Replacements in a minibinder modelled against a DUF309 protein

The target is a DUF309 domain-containing protein from Rhodobacterales, possibly one domain of a longer chain. Its site combines several helices with a loop near the N-terminus. The binder has 88 residues and two main helices.

Target sequence: MPALIYPDYAYVPGRTPRHPESLFEALRKSVGADGIPERLMETPAWIAGLSYLEEGFFWEAHEVLEPVWVALAPGSDERELVQALIQLANACLKREMGRPQAVLRICEKTRAHLNSIRVARVMGQSLSDLQETVQALENQAHRDMPNWQENAK

Starting binder: MSKKRKADDFSSKEELLKQLKEDIEVVMKLYEEREKYKALLEKNKDKGKDKDNEELEDMIERLSFYLDMYLDAVYDQFDLLSELKKKQ

A model of the two together, with the target as the first chain:
Amino acid sequence: MPALIYPDYAYVPGRTPRHPESLFEALRKSVGADGIPERLMETPAWIAGLSYLEEGFFWEAHEVLEPVWVALAPGSDERELVQALIQLANACLKREMGRPQAVLRICEKTRAHLNSIRVARVMGQSLSDLQETVQALENQAHRDMPNWQENAK
Amino acid sequence: MSKKRKADDFSSKEELLKQLKEDIEVVMKLYEEREKYKALLEKNKDKGKDKDNEELEDMIERLSFYLDMYLDAVYDQFDLLSELKKKQ
């Protein structure tokens, strides 16, 4: 299995240099063709994707989770979950880029994906914990926008 | 203990222009790919391929995010070039 790679910095478009395109190739290729969630959870791509998301490597999380998303069956709770994780990474990236309106739009989409899931846990992820994370991100974005406190009364 | 270095500038104007050119090329490729998926989606709506349409819509959304991200980067890099010129 490929070793987990941690780049020296988190890529933020327009703020940092871009990583070489080949940096994540081995992680992305660790995802096989079968869409069995338990096996996907064992891949370096899944493991790295969760670690990157937790440690603030948001663009990188998107890159390595994408093949996991592609491998999962359309319409499954697992595919909705991974799409929500990717959108969470996207929202966090837009926060780092200073784009609070984009954060709010993406949080809305993330919540829609999470709300379609009717079980408490998917692929080891707590739906309630993810929904709390999305809410906190949305609250921060509202504070980052002009006139937030005037509108809230 | 910070895992992030301070990376708020490029070391040279030449490095910035190189990255800007690369990002513009990526923008152009993403636009063309997204238009291809949009055309497929338009074609499929007349044929009732609802499951395939959902996948196409997901792909269009992903491409739109990357396109928007690189457009933001290109815009910010042009602004940085302008600021470097003003410091002369």

All structures and changes in binding come from computational prediction, and none has been measured experimentally. Each mutant is compared with the parent sequence, the best design up to that point. Replacements always refer to the binder.

D79E leaves predicted affinity about the same, and the parent sequence stays. Although the pose shifts, neither acid at this helix 2 position makes steady contact with the target.

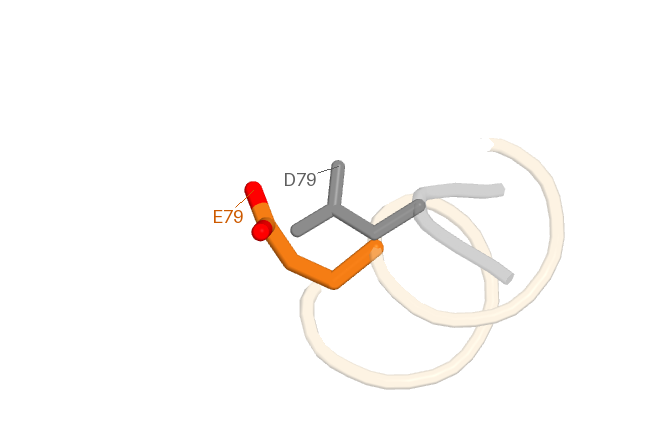
D79E, with no target residue near enough to draw; close-ups show old side chains in gray, new ones in orange and target residues in blue. Throughout, dashed lines are the polar contacts of just the one model drawn; the description keeps to bonds found in a majority of the models.

D8Q+Q19H+D58S+D76E comes out behind in the prediction. In the parent sequence, Gln19 rests on target Arg18 and Asp76 pairs with target Arg99. The mutant cannot be placed reliably, so its contacts offer no explanation.

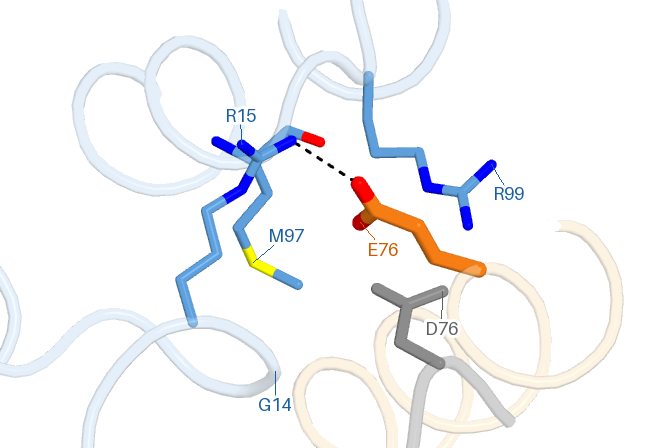
D76E with target Gly14, Arg15, Met97 and Arg99.

Predicted affinity falls with D8E+E22R+Y66F+D72R, again without a dependable pose. Binder Glu22 and Asp72 form salt bridges with target Arg18 and Lys94, respectively, so reversing their charges may introduce repulsion.

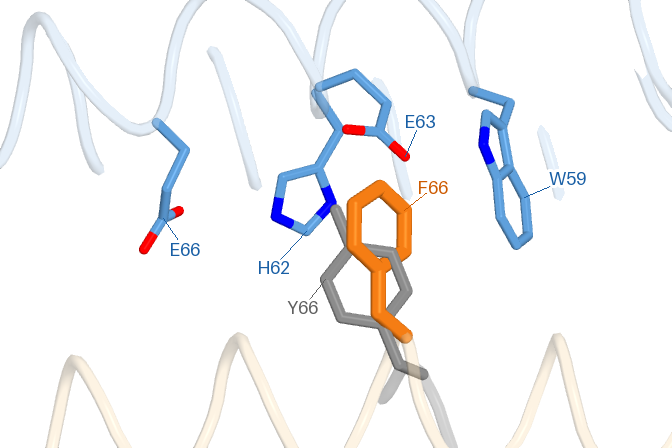
Y66F with target Trp59, His62, Glu63 and Glu66.

R5Y+F10G+R62I+D76V comes out ahead in the prediction and becomes the parent sequence. In a shifted pose, binder Ile62 keeps the arginine's contact with target Trp69 and adds Gln83 and Ile86. Val76 trades the salt bridge to target Arg99 for packing on target Pro13 and Gly14. In the binder's opening loop, Tyr5 reaches target Arg15 and Thr16, while Gly10 gives up a glancing contact. Better nonpolar packing is a plausible cause, though no single replacement can be credited.

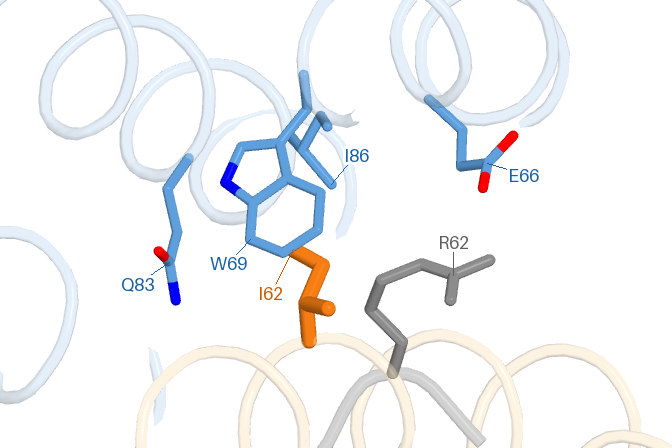
R62I with target Glu66, Trp69, Gln83 and Ile86.

E55L+Y66M+Y70R+D72I is expected to hurt. Binder positions 55 and 72 lose salt bridges to target Arg79, Lys94 and Arg99, and Met66 lacks the tyrosine's hydrogen bond to the backbone of target His62. Binder Arg70 pairs with target Glu21 and Glu63 but approaches the like charge of Arg18. The losses apparently outweigh the gains.

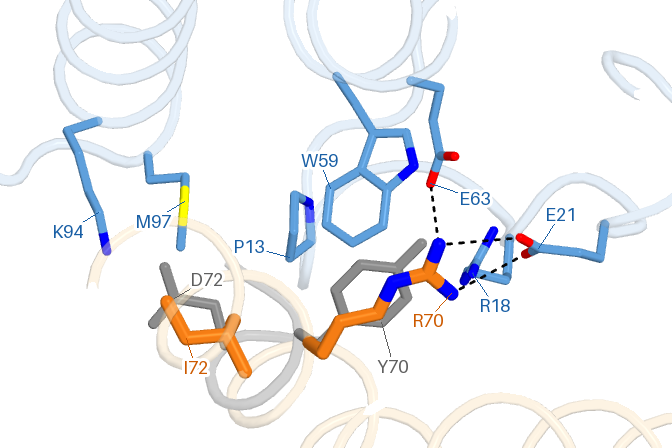
Y70R and D72I with target Pro13, Arg18, Glu21, Trp59, Glu63, Lys94 and Met97.

M69Y alone lowers predicted affinity. Binder Met69, on helix 2, lies against target Trp59, His62 and Asn90. Tyrosine exchanges Asn90 for Leu93 and hydrogen-bonds to the Trp59 backbone, but binder Tyr66 loses its bond to the target His62 backbone. A flexible, unbranched chain may fit here better than a rigid ring.

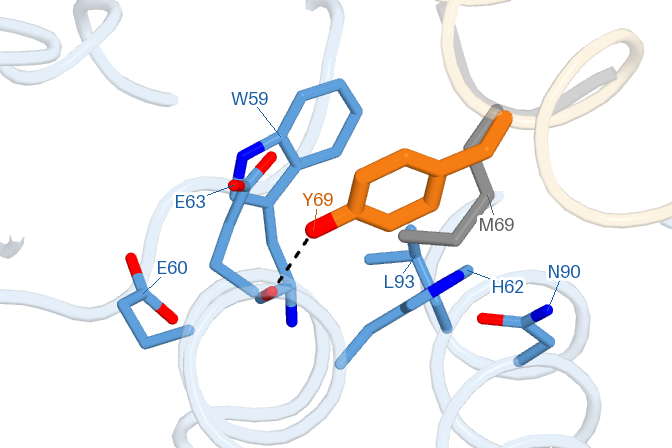
M69Y with target Trp59, His62, Asn90 and Leu93.

Q19Y+E55M+D58F+Q77E falls far behind in the prediction. Methionine cannot keep the salt bridge from binder Glu55 to target Arg79, but without a trustworthy pose the cause remains open.

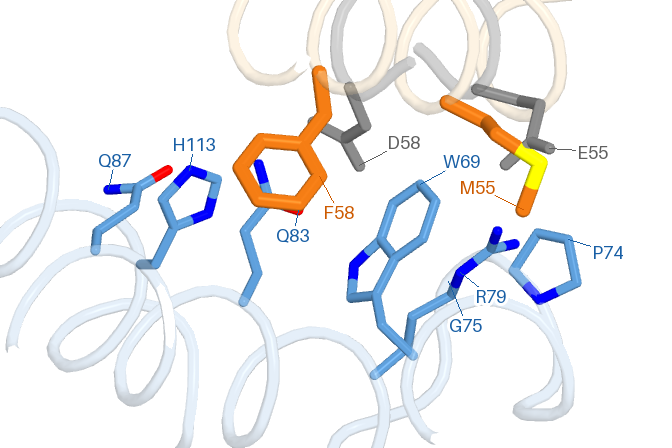
D58F and E55M, laid onto the earlier design's pose, with target Trp69, Pro74, Arg79 and Gln83.

With Q19Y alone, predicted affinity rises, and the mutant becomes the parent sequence. On helix 1, glutamine touches only target Arg18, whereas tyrosine covers Arg18, His19 and Pro20. The broad ring probably suits this stretch of loop, and the preceding loss likely involves its companion replacements.

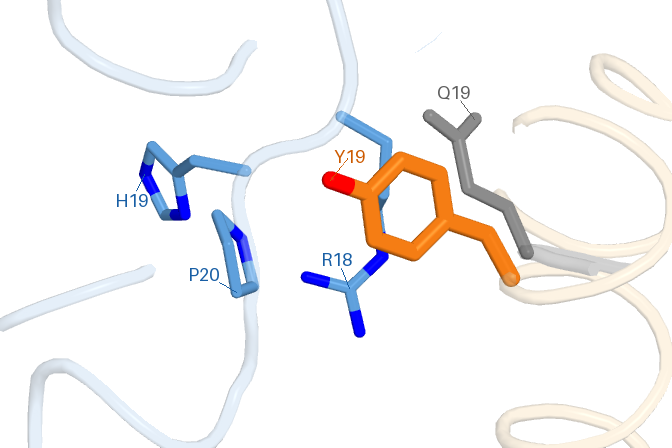
Q19Y with target Arg18, His19 and Pro20.

K6Q+A7L+D9M+M69W is far inferior by the score. Binder Trp69 touches more than methionine does, including target Phe58 and Ala89. However, position 9 leaves target Pro17, Ile62 leaves target Ile86, and Tyr70 loses a hydrogen bond to target Glu21. The bulky ring may gain contacts at its neighbors' expense.

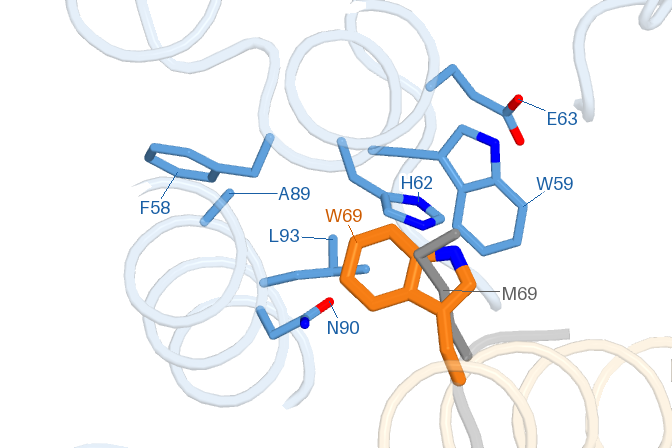
M69W with target Phe58, Trp59, His62, Ala89, Asn90 and Leu93.

Predicted affinity drops sharply with A7S+Y66A+A73I+S82K. Alanine removes the packing and hydrogen bonds of binder Tyr66 around target His62. Binder Ile73 keeps target Trp59 but exchanges Tyr11 for Pro13, perhaps crowding a spot suited to alanine. Positions 7 and 82 remain without steady contacts.

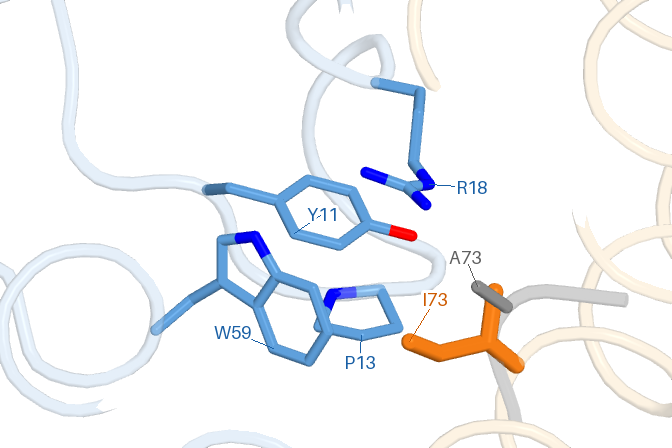
A73I with target Tyr11, Pro13, Arg18 and Trp59.

N53Q+E61Y+I62K+Y66A comes out about level in the prediction and is not kept. Binder Ala66 only grazes the target, but Lys62 forms a salt bridge with target Glu66. Binder Tyr61 preserves the glutamate's hydrogen bond to target His113 and adds one to Gln87. These gains may offset the loss of Tyr66.

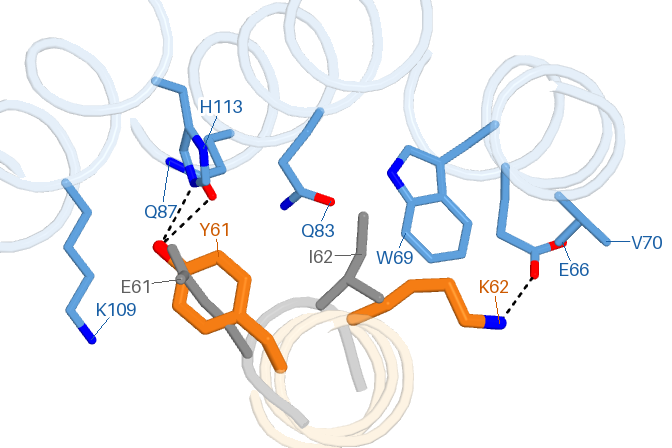
E61Y and I62K with target Glu66, Trp69, Gln83, Gln87 and His113.

K6M+Y19K+E61D+M69V is expected to hurt greatly. The pose shifts, and binder Lys19 loses all the tyrosine's loop contacts. Asp61 pairs with target Lys109 instead of bonding to His113, and the shorter Val69 no longer reaches target His62. Any of these could contribute.

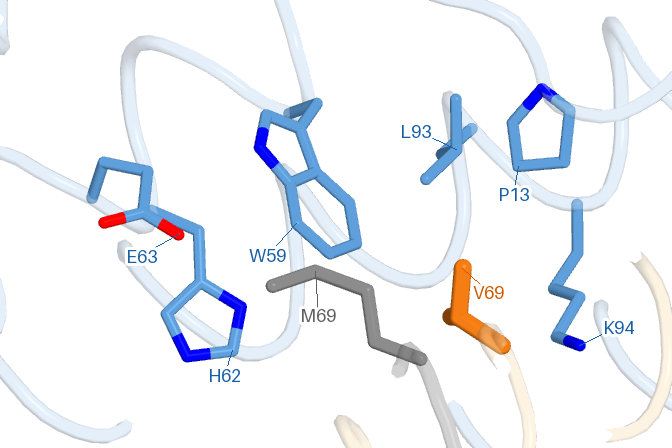
M69V with target Pro13, Trp59, His62 and Leu93.

E61Y by itself is inferior by the score. The ring lies against target Gln87 and Lys109 without the hydrogen bond to His113, and binder Phe65 loses its contact with target Lys109. Packing seems a poor substitute for that bond, which tyrosine retained in the earlier combination.

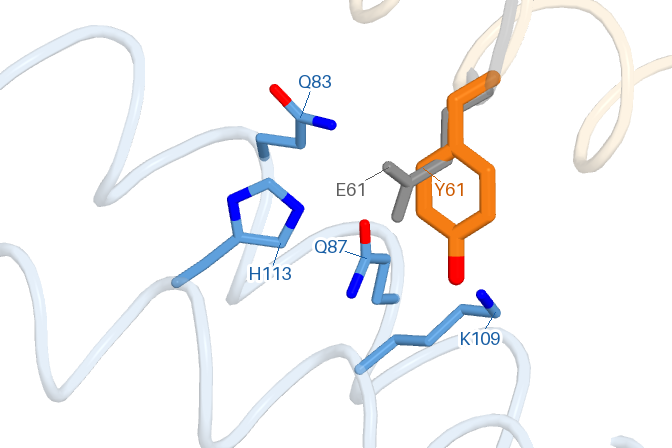
E61Y with target Gln83, Gln87, Lys109 and His113.

D9M+D23W+E61S+M69L lowers predicted affinity steeply. Binder Trp23 exchanges a salt bridge to target Arg18 for packing on Tyr11, Arg18 and Trp59. In the shifted pose, binder Tyr19 leaves target His19 and Pro20, Ser61 bonds to target Gln83 rather than His113, and Leu69 loses target His62 and Leu93. The damage may be spread across both helices.

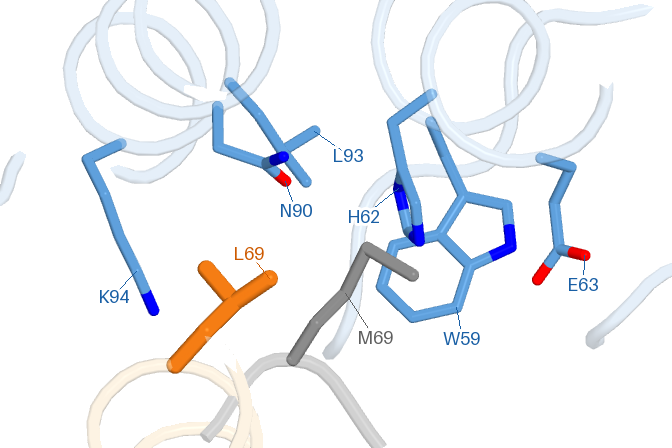
M69L with target Trp59, His62, Asn90 and Leu93.

A7G+Y66R+D79E is superior by the score and becomes the parent sequence. Binder Arg66 gives up the tyrosine's hydrogen bonds to target His62 but still lies against it, and forms salt bridges with target Glu21 and Glu63 despite nearby Arg28. Binder Glu61 also gains target Gln83 and Lys109. Since Gly7 and Glu79 make no steady contact, and D79E alone was neutral earlier, matching this acidic patch is the likeliest cause, though Y66R is not tested alone.

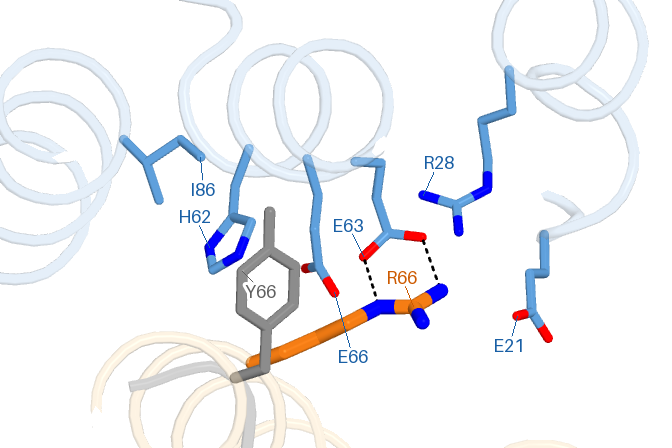
Y66R with target Glu21, Arg28, His62, Glu63 and Glu66.

On this background, E61Y comes out behind in the prediction. Binder Glu61 now hydrogen-bonds to target Gln83 and His113 and pairs with Lys109. Tyrosine offers packing and a bond to target Gln87 instead, apparently too little to replace that polar network.

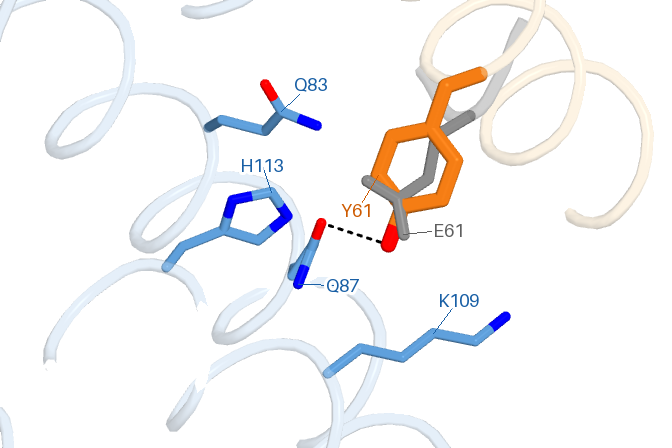
E61Y with target Gln83, Gln87, Lys109 and His113.

For V26K+E61Y+M69Y, predicted affinity falls a long way. Binder Tyr61 loses the glutamate's polar bonds, Tyr69 lacks methionine's contacts with target Asn90 and Leu93, and Lys26 only brushes target Glu21. Each tyrosine is unfavorable alone, so their costs may add.

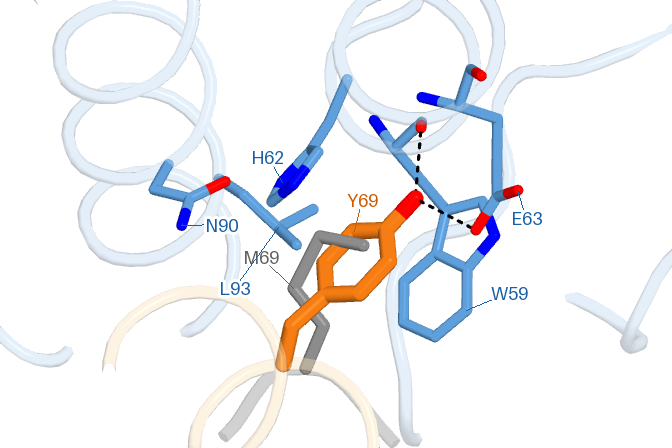
M69Y with target Trp59, His62, Glu63, Asn90 and Leu93.

E55M+E61M+R66M ends far behind in the prediction. The methionines still touch target Pro74, His113 and His62, but the salt bridges to target Arg79, Lys109, Glu21 and Glu63 disappear. Nonpolar contact seems unable to replace these charge pairs.

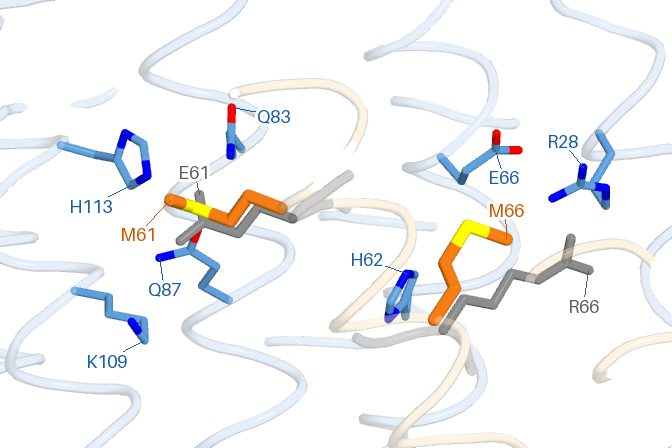
R66M and E61M with target Arg28, His62, Glu66, Gln83, Lys109 and His113.

The best design carries R5Y+A7G+F10G+Q19Y+R62I+Y66R+D76V+D79E. It comes out far ahead of the start in the prediction, with a confidently modelled interface.

Final binder: MSKKYKGDDGSSKEELLKYLKEDIEVVMKLYEEREKYKALLEKNKDKGKDKDNEELEDMIEILSFRLDMYLDAVYVQFELLSELKKKQ

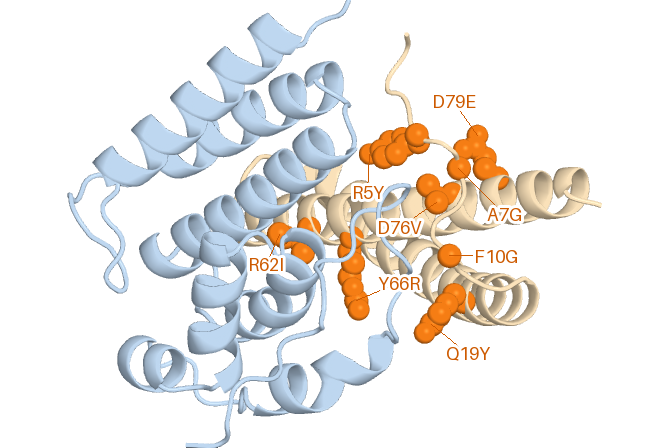
The final complex, with the target pale blue, the binder pale orange and side chains that differ from the start as orange spheres.

The predictions favor a binder whose second helix combines fitted nonpolar side chains with matched charges. Its packing comes from Ile62 on target Trp69 and Ile86, Phe65 on target Ile106 and Lys109, flexible Met69 on target Trp59, His62 and Leu93, and small Ala73 and Val76 against the target's N-terminal loop. That loop also favors tyrosine at binder position 19, supported by Tyr5 and Asp23.

Acids at binder positions 55, 61, 68 and 72 meet target Arg79, Lys109, Lys94 and Arg99, while binder Arg66 and Tyr70 engage target Glu21 and Glu63. Single replacements argue most directly for Tyr19 and against tyrosine at 61 or 69. Combined mutants also suggest avoiding other substitutes for Met69, and charge reversals or nonpolar replacements at the final design's salt bridges.